Changing a nanobody against tail completion protein gp17

The nanobody in this study covered a largely helical surface of gp17, a tail completion protein from Pseudoalteromonas. In the model, two stretches of helix and their neighbouring loops presented a mix of nonpolar, polar and charged side chains. All structures and outcomes here were computed, and none was measured in an experiment.

Target sequence: MINTAVTQILYQLSDEVYEREVPSNAILPALCYRPVTDRPNETLDLTGYREARYQISAVATNSTEAAALAKQLRNHLKHLAGAFEGINISLIKEENTTPDFSGDPNVYRSIIDFTFYYGEQP

Starting nanobody: QVQLQQSGGGLVQAGGSLRLSCAASGRTDGYPTMGWFRQAPGKEREFVGGIQWLLGTTTYADSVRGRFTISRDDAKATVYLQMNSLKPEDTAVYYCATGLRFRISDDEGKYDIWGQGTQVTVSS

Here is the predicted structure of the unmutated complex.
Amino acid sequence: MINTAVTQILYQLSDEVYEREVPSNAILPALCYRPVTDRPNETLDLTGYREARYQISAVATNSTEAAALAKQLRNHLKHLAGAFEGINISLIKEENTTPDFSGDPNVYRSIIDFTFYYGEQP
Amino acid sequence: QVQLQQSGGGLVQAGGSLRLSCAASGRTDGYPTMGWFRQAPGKEREFVGGIQWLLGTTTYADSVRGRFTISRDDAKATVYLQMNSLKPEDTAVYYCATGLRFRISDDEGKYDIWGQGTQVTVSS
Repeated sequence: MINTAVTQILYQLSDEVYEREVPSNAILPALCYRPVTDRPNETLDLTGYREARYQISAVATNSTEAAALAKQLRNHLKHLAGAFEGINISLIKEENTTPDFSGDPNVYRSIIDFTFYYGEQP
Repeated sequence: QVQLQQSGGGLVQAGGSLRLSCAASGRTDGYPTMGWFRQAPGKEREFVGGIQWLLGTTTYADSVRGRFTISRDDAKATVYLQMNSLKPEDTAVYYCATGLRFRISDDEGKYDIWGQGTQVTVSS
């Protein structure tokens, strides 16, 4: 399942990985991921290939740390391919960044959307 | 793939200084932390210190704090361990290691790529 593969990949970078939201008592910095879409690959005529879009946030107590974690995340994902939890990831594409509109003065977020191109291993 | 090449060890008298180098090659841009570890004969490998270069922060084991300094030359992709006021108990094989973890860790299991090791011997 692609969600499990995304979690495995993010745990390579940090012990603090959360789905959808970071708990109020979490140790920062942390990574947070949110599934956006998961659909068949429009451009491939291969059975089982899909595109999953995720929003991934680097969450920290200051903006410098959030930006540094986000930079590492970009650098790691742009070259990543291979098998993760029975999922073969062929490509990860950065789509966009999203401004942090939360207004929480003690929490800083760098928010980036990625598309994971993947298939399940036989 | 990332490779680490170490240099700069040797023999020195107590109170002396040495600088160890750890040069990284290959695709290093996803590896934000580097740690220094050492292993004396018959002992377990122990953390010496580390650097997080995206933030510019360093951390040191208590046994070397104030005597050892870690720095990096970004242009050369090289990390240095400056060891001052050396003591006989600093005698060990020193290893540099890098990993994908964002935070510096004293756990050797958090580091993926290791240098070959450099002998440092401090005579009394």

Residues are numbered sequentially along each chain, not by an antibody scheme. At the start, the binder's CDR1 lay along target residues Gln72 to His79, and its CDR2 covered Thr64 to Gln72. CDR3 reached across both helices, from the target's Gln12 and Asp15 to its His76. Each trial changed the best design so far, called the reference, and was compared with it.

Trial 1. F102L left the nanobody far less likely to bind, by the model. In CDR3, Phe102 had rested against the target's Pro29, Glu65, Ala68, Leu69 and Gln72, while its backbone hydrogen-bonded to that of target Leu13. With leucine, the model could not place the binder reliably. Leucine is also hydrophobic, so the site probably needed the size and flat shape of the ring as well.

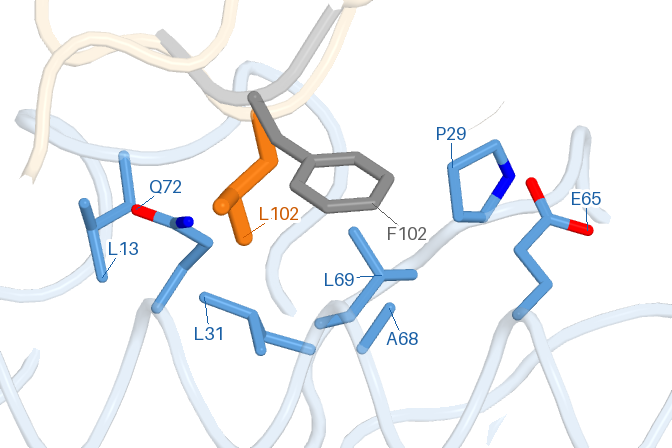
F102L at the target's Leu13, Pro29, Ala68 and Leu69, with the old side chain gray, the new one orange and target residues blue. In every panel, a dashed line is a polar contact in that particular model; the description keeps to bonds found in a majority of the models.

Trial 2. R101N came out far behind in the prediction. Arg101, in CDR3, had formed a salt bridge with target Asp15, hydrogen-bonded to the backbone of Gln12 and leaned on Leu13. The short, neutral asparagine only grazed the target. The binder's Lys110 picked up a bridge to Asp15 and its Asp29 a hydrogen bond to target His79, but these did not compensate. Position 101 seemed to need reach and positive charge.

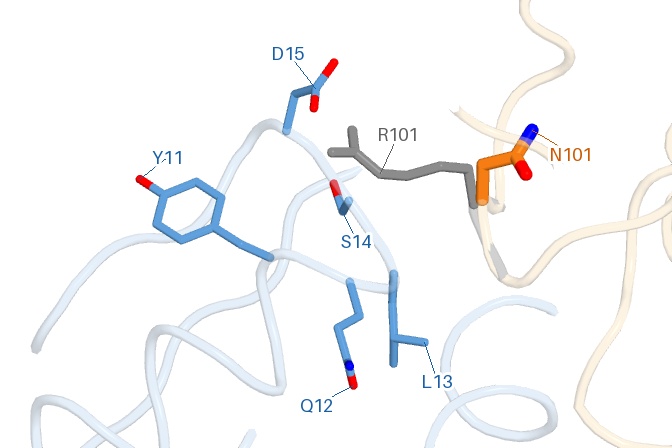
R101N beside target residues Gln12, Leu13 and Asp15.

Trial 3. With G30T/P32H/L55E, the design was much less likely to bind, by the model, and its placement became uncertain. In CDR1, Gly30 had skimmed the target's Gln72, Asn75 and His76, and Pro32 had touched Gln72. In CDR2, Leu55 had covered the target's Thr64, Glu65 and Ala68. A glutamate next to Glu65 could be repelled, though either larger CDR1 residue might also have been responsible.

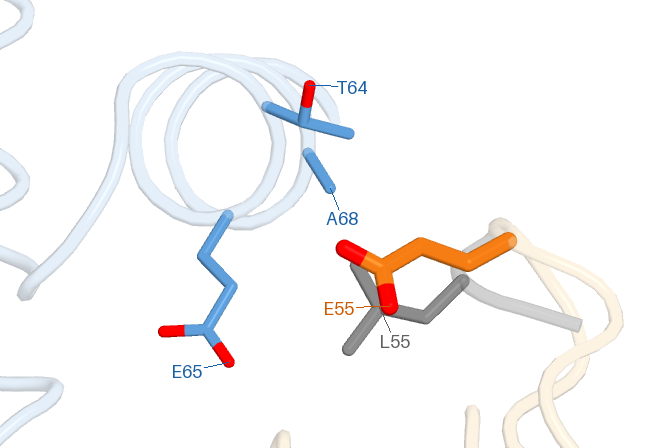
L55E near the target's Thr64, Glu65 and Ala68.

Trial 4. W53T/R101K came out ahead in the prediction and became the reference. Lys101 kept the salt bridge with target Asp15, lay against Gln12 and hydrogen-bonded to the backbone of Tyr11 instead. The binder's Lys110 also paired with Asp15, putting a second positive charge by that acid. Neither tryptophan nor threonine at CDR2 position 53 made a lasting contact. An indirect effect there remained possible, so the gain belonged to the pair of changes.

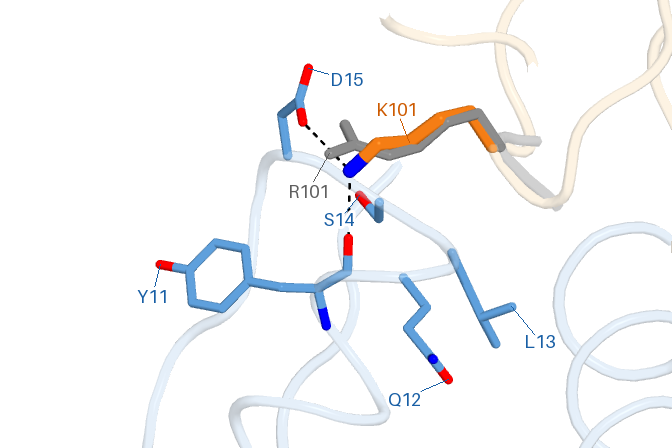
R101K alongside target residues Tyr11, Gln12 and Asp15.

Trial 5. R27N/L55R/F102Y fell far behind in the prediction, and no dependable complex emerged. The changes removed the CDR1 arginine that lay against target His79, replaced nonpolar Leu55 with a long charged residue, and added a hydroxyl to the ring at 102. That hydroxyl may have fitted poorly near the target's Pro29 and Leu69, but its effect was not isolated.

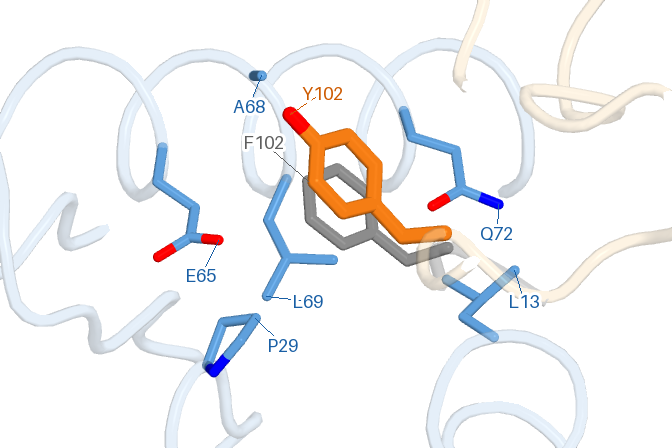
F102Y laid onto the earlier design's pose, near the target's Leu13, Pro29 and Leu69.

Trial 6. G30A made the nanobody more likely to bind, by the model, and was carried forward. Like the glycine in the reference, Ala30 hydrogen-bonded through its backbone to target Gln72. Its methyl group added contact with Asn75 and His76 on the same helix. It probably filled a small gap, and may also have steadied the loop, since alanine allows fewer backbone conformations than glycine.

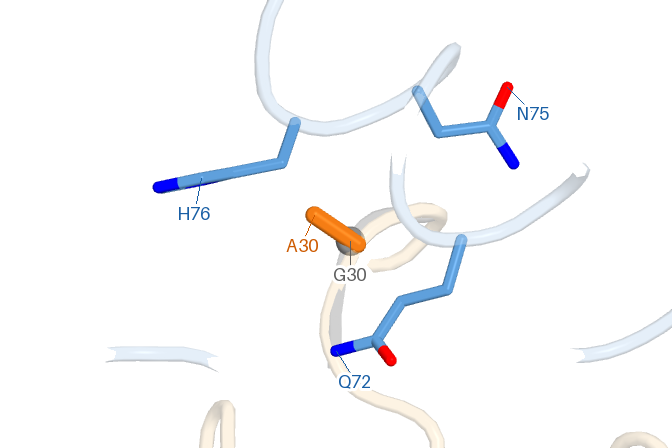
G30A facing target residues Gln72, Asn75 and His76.

Trial 7. D29E came out about level in the prediction, so the reference stayed. In CDR1, Glu29 kept the aspartate's contact and backbone hydrogen bond with target Asn75, but lost the salt bridge to Lys78. That bridge apparently contributed little, as is common for charge pairs exposed to water.

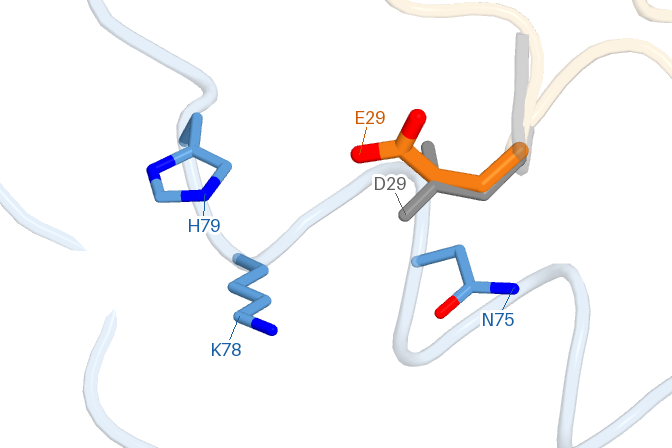
D29E near the target's Asn75, Lys78 and His79.

Trial 8. L54Y/L100V was far less likely to bind, by the model. In CDR2, Tyr54 kept the leucine's contacts with the target's Ala68, Lys71 and Gln72, and added a hydrogen bond to Asn75. In CDR3, Val100 still touched the target's Gln12 and His76, kept the backbone bond to Gln72 and also reached Leu13. However, the binder's Ala30 lost its bond to Gln72 and its contact with His76. The new contacts may have come at the cost of displacing CDR1.

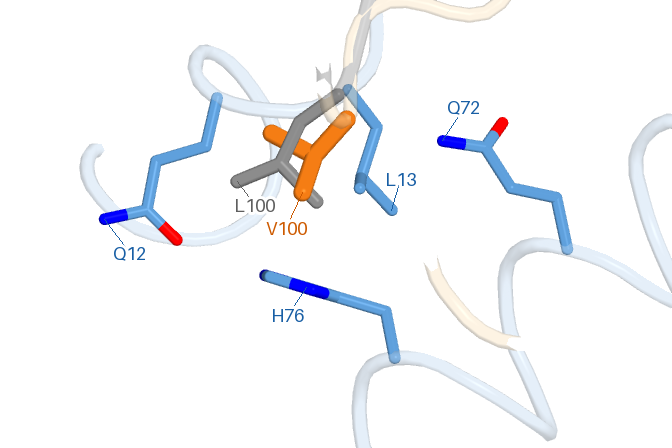
L100V among target residues Gln12, Leu13, Gln72 and His76.

Trial 9. R27Q/P32K put the design far behind in the prediction, with no trustworthy placement on the target. Arg27 had lain against target His79, and Pro32 against Gln72. Replacing a compact proline with a long, charged lysine could have crowded the helix or loosened CDR1, although the two changes were not tested apart.

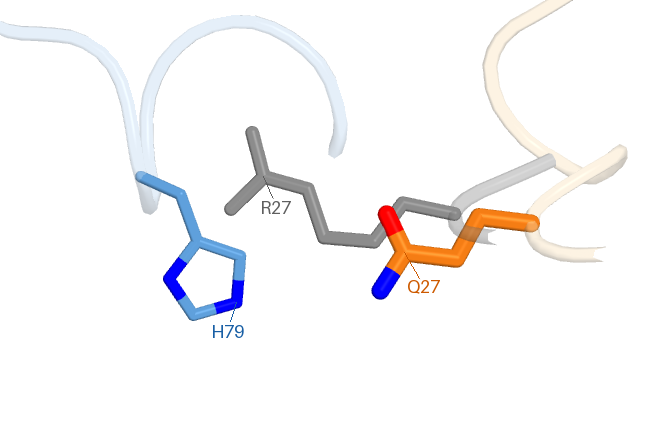
R27Q next to the target's His79.

Trial 10. By the model, D29N/L55R/K101Y was much less likely to bind, and its position on gp17 was unresolved. The changes neutralised the acid paired with target Lys78, put a charge over Thr64, Glu65 and Ala68, and removed the lysine paired with Asp15. Losing the charge at 101 was a plausible cause given trial 2, but the other changes could have contributed.

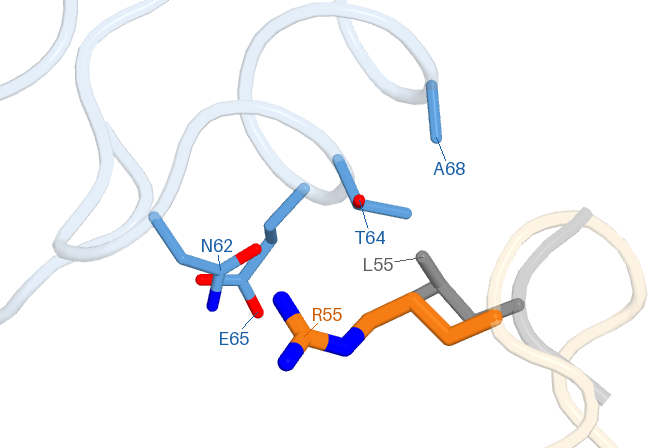
L55R laid onto the earlier design's pose, by target residues Thr64, Glu65 and Ala68.

Trial 11. D29E/P32V/D112L moved ahead in the prediction and became the new reference. Glu29 still touched target Asn75, but without the backbone hydrogen bond or the bridge to Lys78. Val32 took over the proline's contact with target Gln72, while the binder's Leu54 lost touch with that residue. Position 112, in CDR3, stayed clear of the target before and after. The contacts did not explain the gain. Since D29E alone had been neutral, the other two changes or the combination probably mattered.

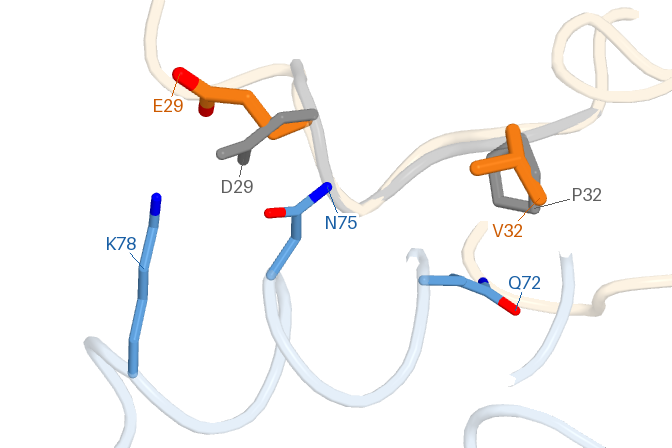
D29E/P32V along the target's Gln72, Asn75 and Lys78.

Trial 12. A30R was less likely to bind, by the model. Arg30 touched target His76 and hydrogen-bonded to it, but gave up the alanine's backbone bond to Gln72 and its contact with Asn75. The long side chain probably kept the loop from sitting as close to the helix.

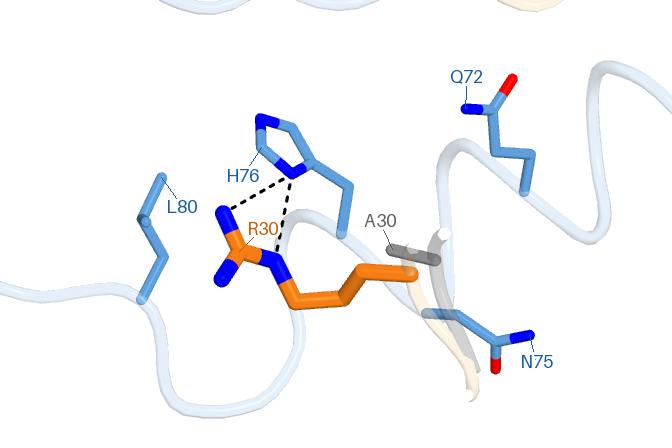
A30R beside target residues Gln72, Asn75 and His76.

Trial 13. In the prediction, E29H/F102V trailed the reference by a wide margin, and the model found no convincing way to dock it. Histidine replaced the glutamate next to target Asn75, and valine replaced the ring among Pro29, Glu65, Ala68 and Leu69. Valine is smaller than the leucine of trial 1, so an underfilled site was a likely cause, though His29 could not be ruled out.

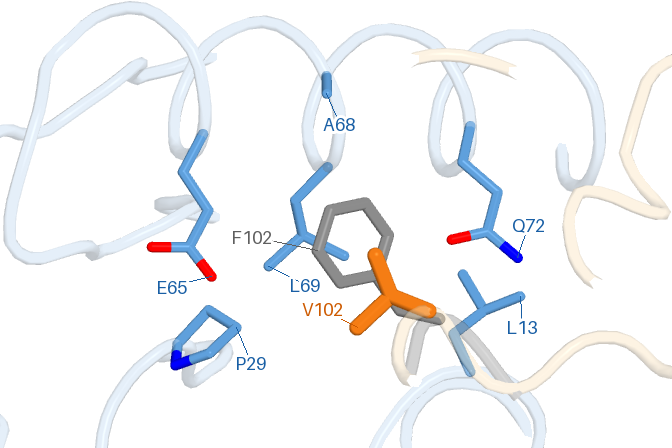
F102V among the target's Leu13, Pro29, Ala68 and Leu69.

Trial 14. A30M/V32Q/F102Y left the design far less likely to bind, by the model. Tyr102 kept the phenylalanine's contacts and also touched target Gln72, as did Gln32 in place of valine. Met30 still lay against the target's Asn75 and His76, and the binder's Glu29 regained its backbone bond to Asn75. Yet position 30 again lost its backbone bond to Gln72. Crowding in CDR1 or a poorly accommodated hydroxyl at 102 might have contributed, but the contacts hardly accounted for so large a drop.

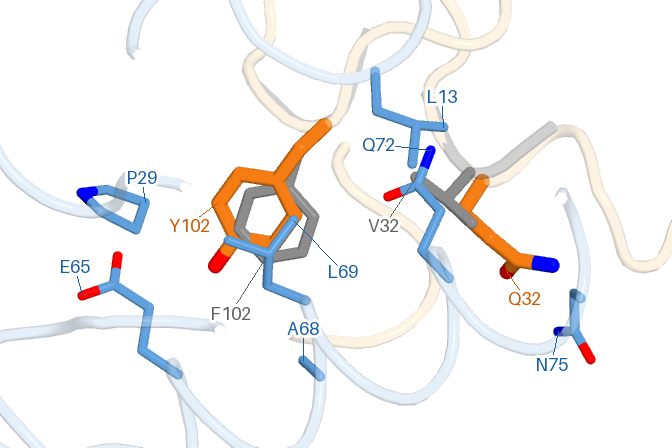
F102Y/V32Q near target residues Pro29, Leu69, Gln72 and Asn75.

Trial 15. K101R/D107N was about as likely to bind as the reference, by the model, and was not kept. Arg101 maintained the salt bridge with target Asp15 but not the lysine's hydrogen bond to Tyr11, and the binder's Lys110 lost its own bridge. CDR3 position 107 made no consistent contact with either side chain. Both long, basic residues therefore appeared to serve at 101.

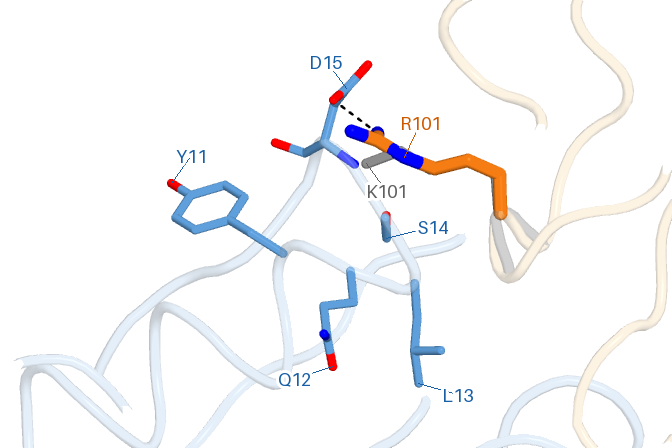
K101R next to the target's Tyr11 and Asp15.

Trial 16. V32W/L55S/L100Q landed far behind in the prediction. Trp32 still touched target Gln72, but Ser55 reached only Glu65, leaving Thr64 and Ala68. Gln100 kept the backbone bond to target Gln72 while losing the leucine's contacts with Gln12 and His76. Elsewhere, the binder's Gln52 and Thr57 gained hydrogen bonds to Gln72 and Glu65, respectively, but its Arg27, Glu29 and Ala30 each lost an interaction. The added polar bonds apparently could not replace the lost packing.

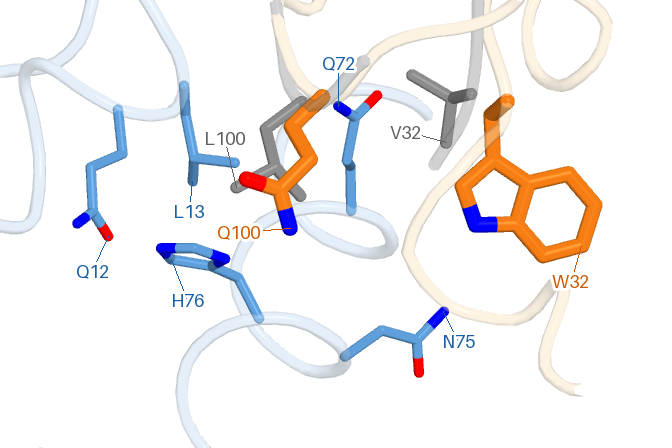
L100Q/V32W by target residues Gln12, Gln72 and His76.

Trial 17. R27G finished roughly even in the prediction, and the reference was retained. Glycine gave up the arginine's contact with target His79, and the binder's Leu54 no longer touched Lys71. Removing a whole side chain with so little effect suggested that this edge of the interface carried little weight.

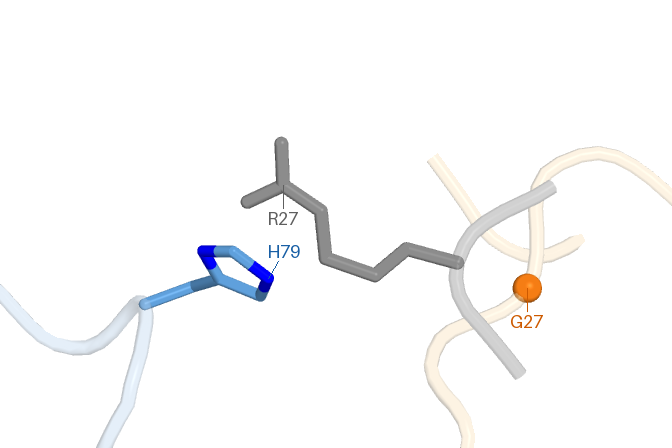
R27G near the target's His79.

Trial 18. R27G/L55F/L100Q was much less likely to bind, by the model, which could not settle on a pose. R27G had been tolerated alone, so the other changes were the likelier causes. Phenylalanine may have been too bulky over the target's Thr64, Glu65 and Ala68, and glutamine may have been too polar to replace the leucine between Gln12 and His76.

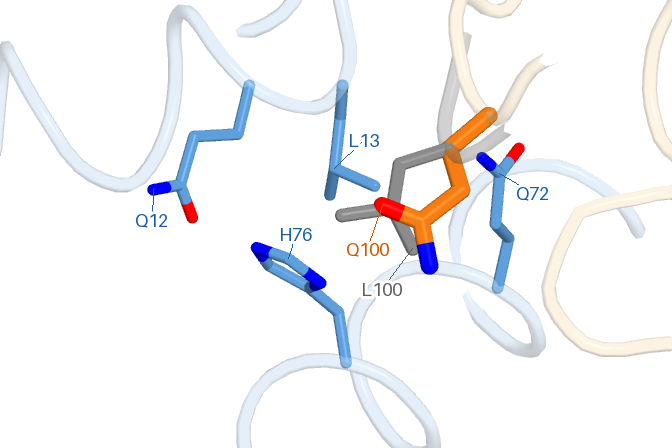
L100Q among target residues Gln12, Leu13, Gln72 and His76.

The best design overall came from trial 11 and carried D29E/G30A/P32V/W53T/R101K/D112L. It came out far ahead of the starting nanobody in the prediction, and its interface was modelled with confidence.

Final nanobody: QVQLQQSGGGLVQAGGSLRLSCAASGRTEAYVTMGWFRQAPGKEREFVGGIQTLLGTTTYADSVRGRFTISRDDAKATVYLQMNSLKPEDTAVYYCATGLKFRISDDEGKYLIWGQGTQVTVSS

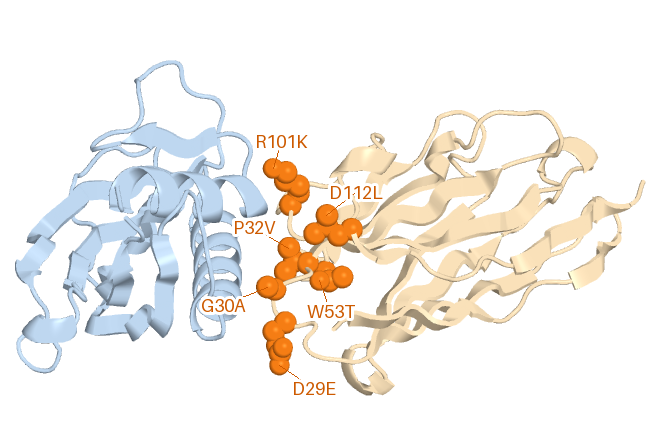
The whole final complex, with the target pale blue, the binder pale orange and the side chains that differ from the start as orange spheres.

Against this surface, the predictions favored an interface built around CDR3. They preferred phenylalanine at binder position 102, set among the target's Pro29, Glu65, Ala68 and Leu69, with a backbone bond to Leu13. They also favored lysine or arginine at 101 to pair with target Asp15. In the final design, the binder's Lys110 joined that pairing and its Arg103 rested against target Pro29.

Around this core, the model favored modest nonpolar side chains: alanine at 30 against the target's Asn75 and His76, valine or proline at 32 against Gln72, and leucines at 54, 55 and 100. Support for the leucines was less direct, because they were only replaced alongside other changes. The binder's contacts with target His79 and Lys78 appeared dispensable.

The predictions argued against shrinking the side chain at 102, removing the charge at 101 and placing a long residue at 30. Tyrosine at 102 and large or polar residues at 32 and 55 appeared only in combinations that fared badly. Extra hydrogen bonds did not pay off in the model when they came with the loss of close fit along the target's helix.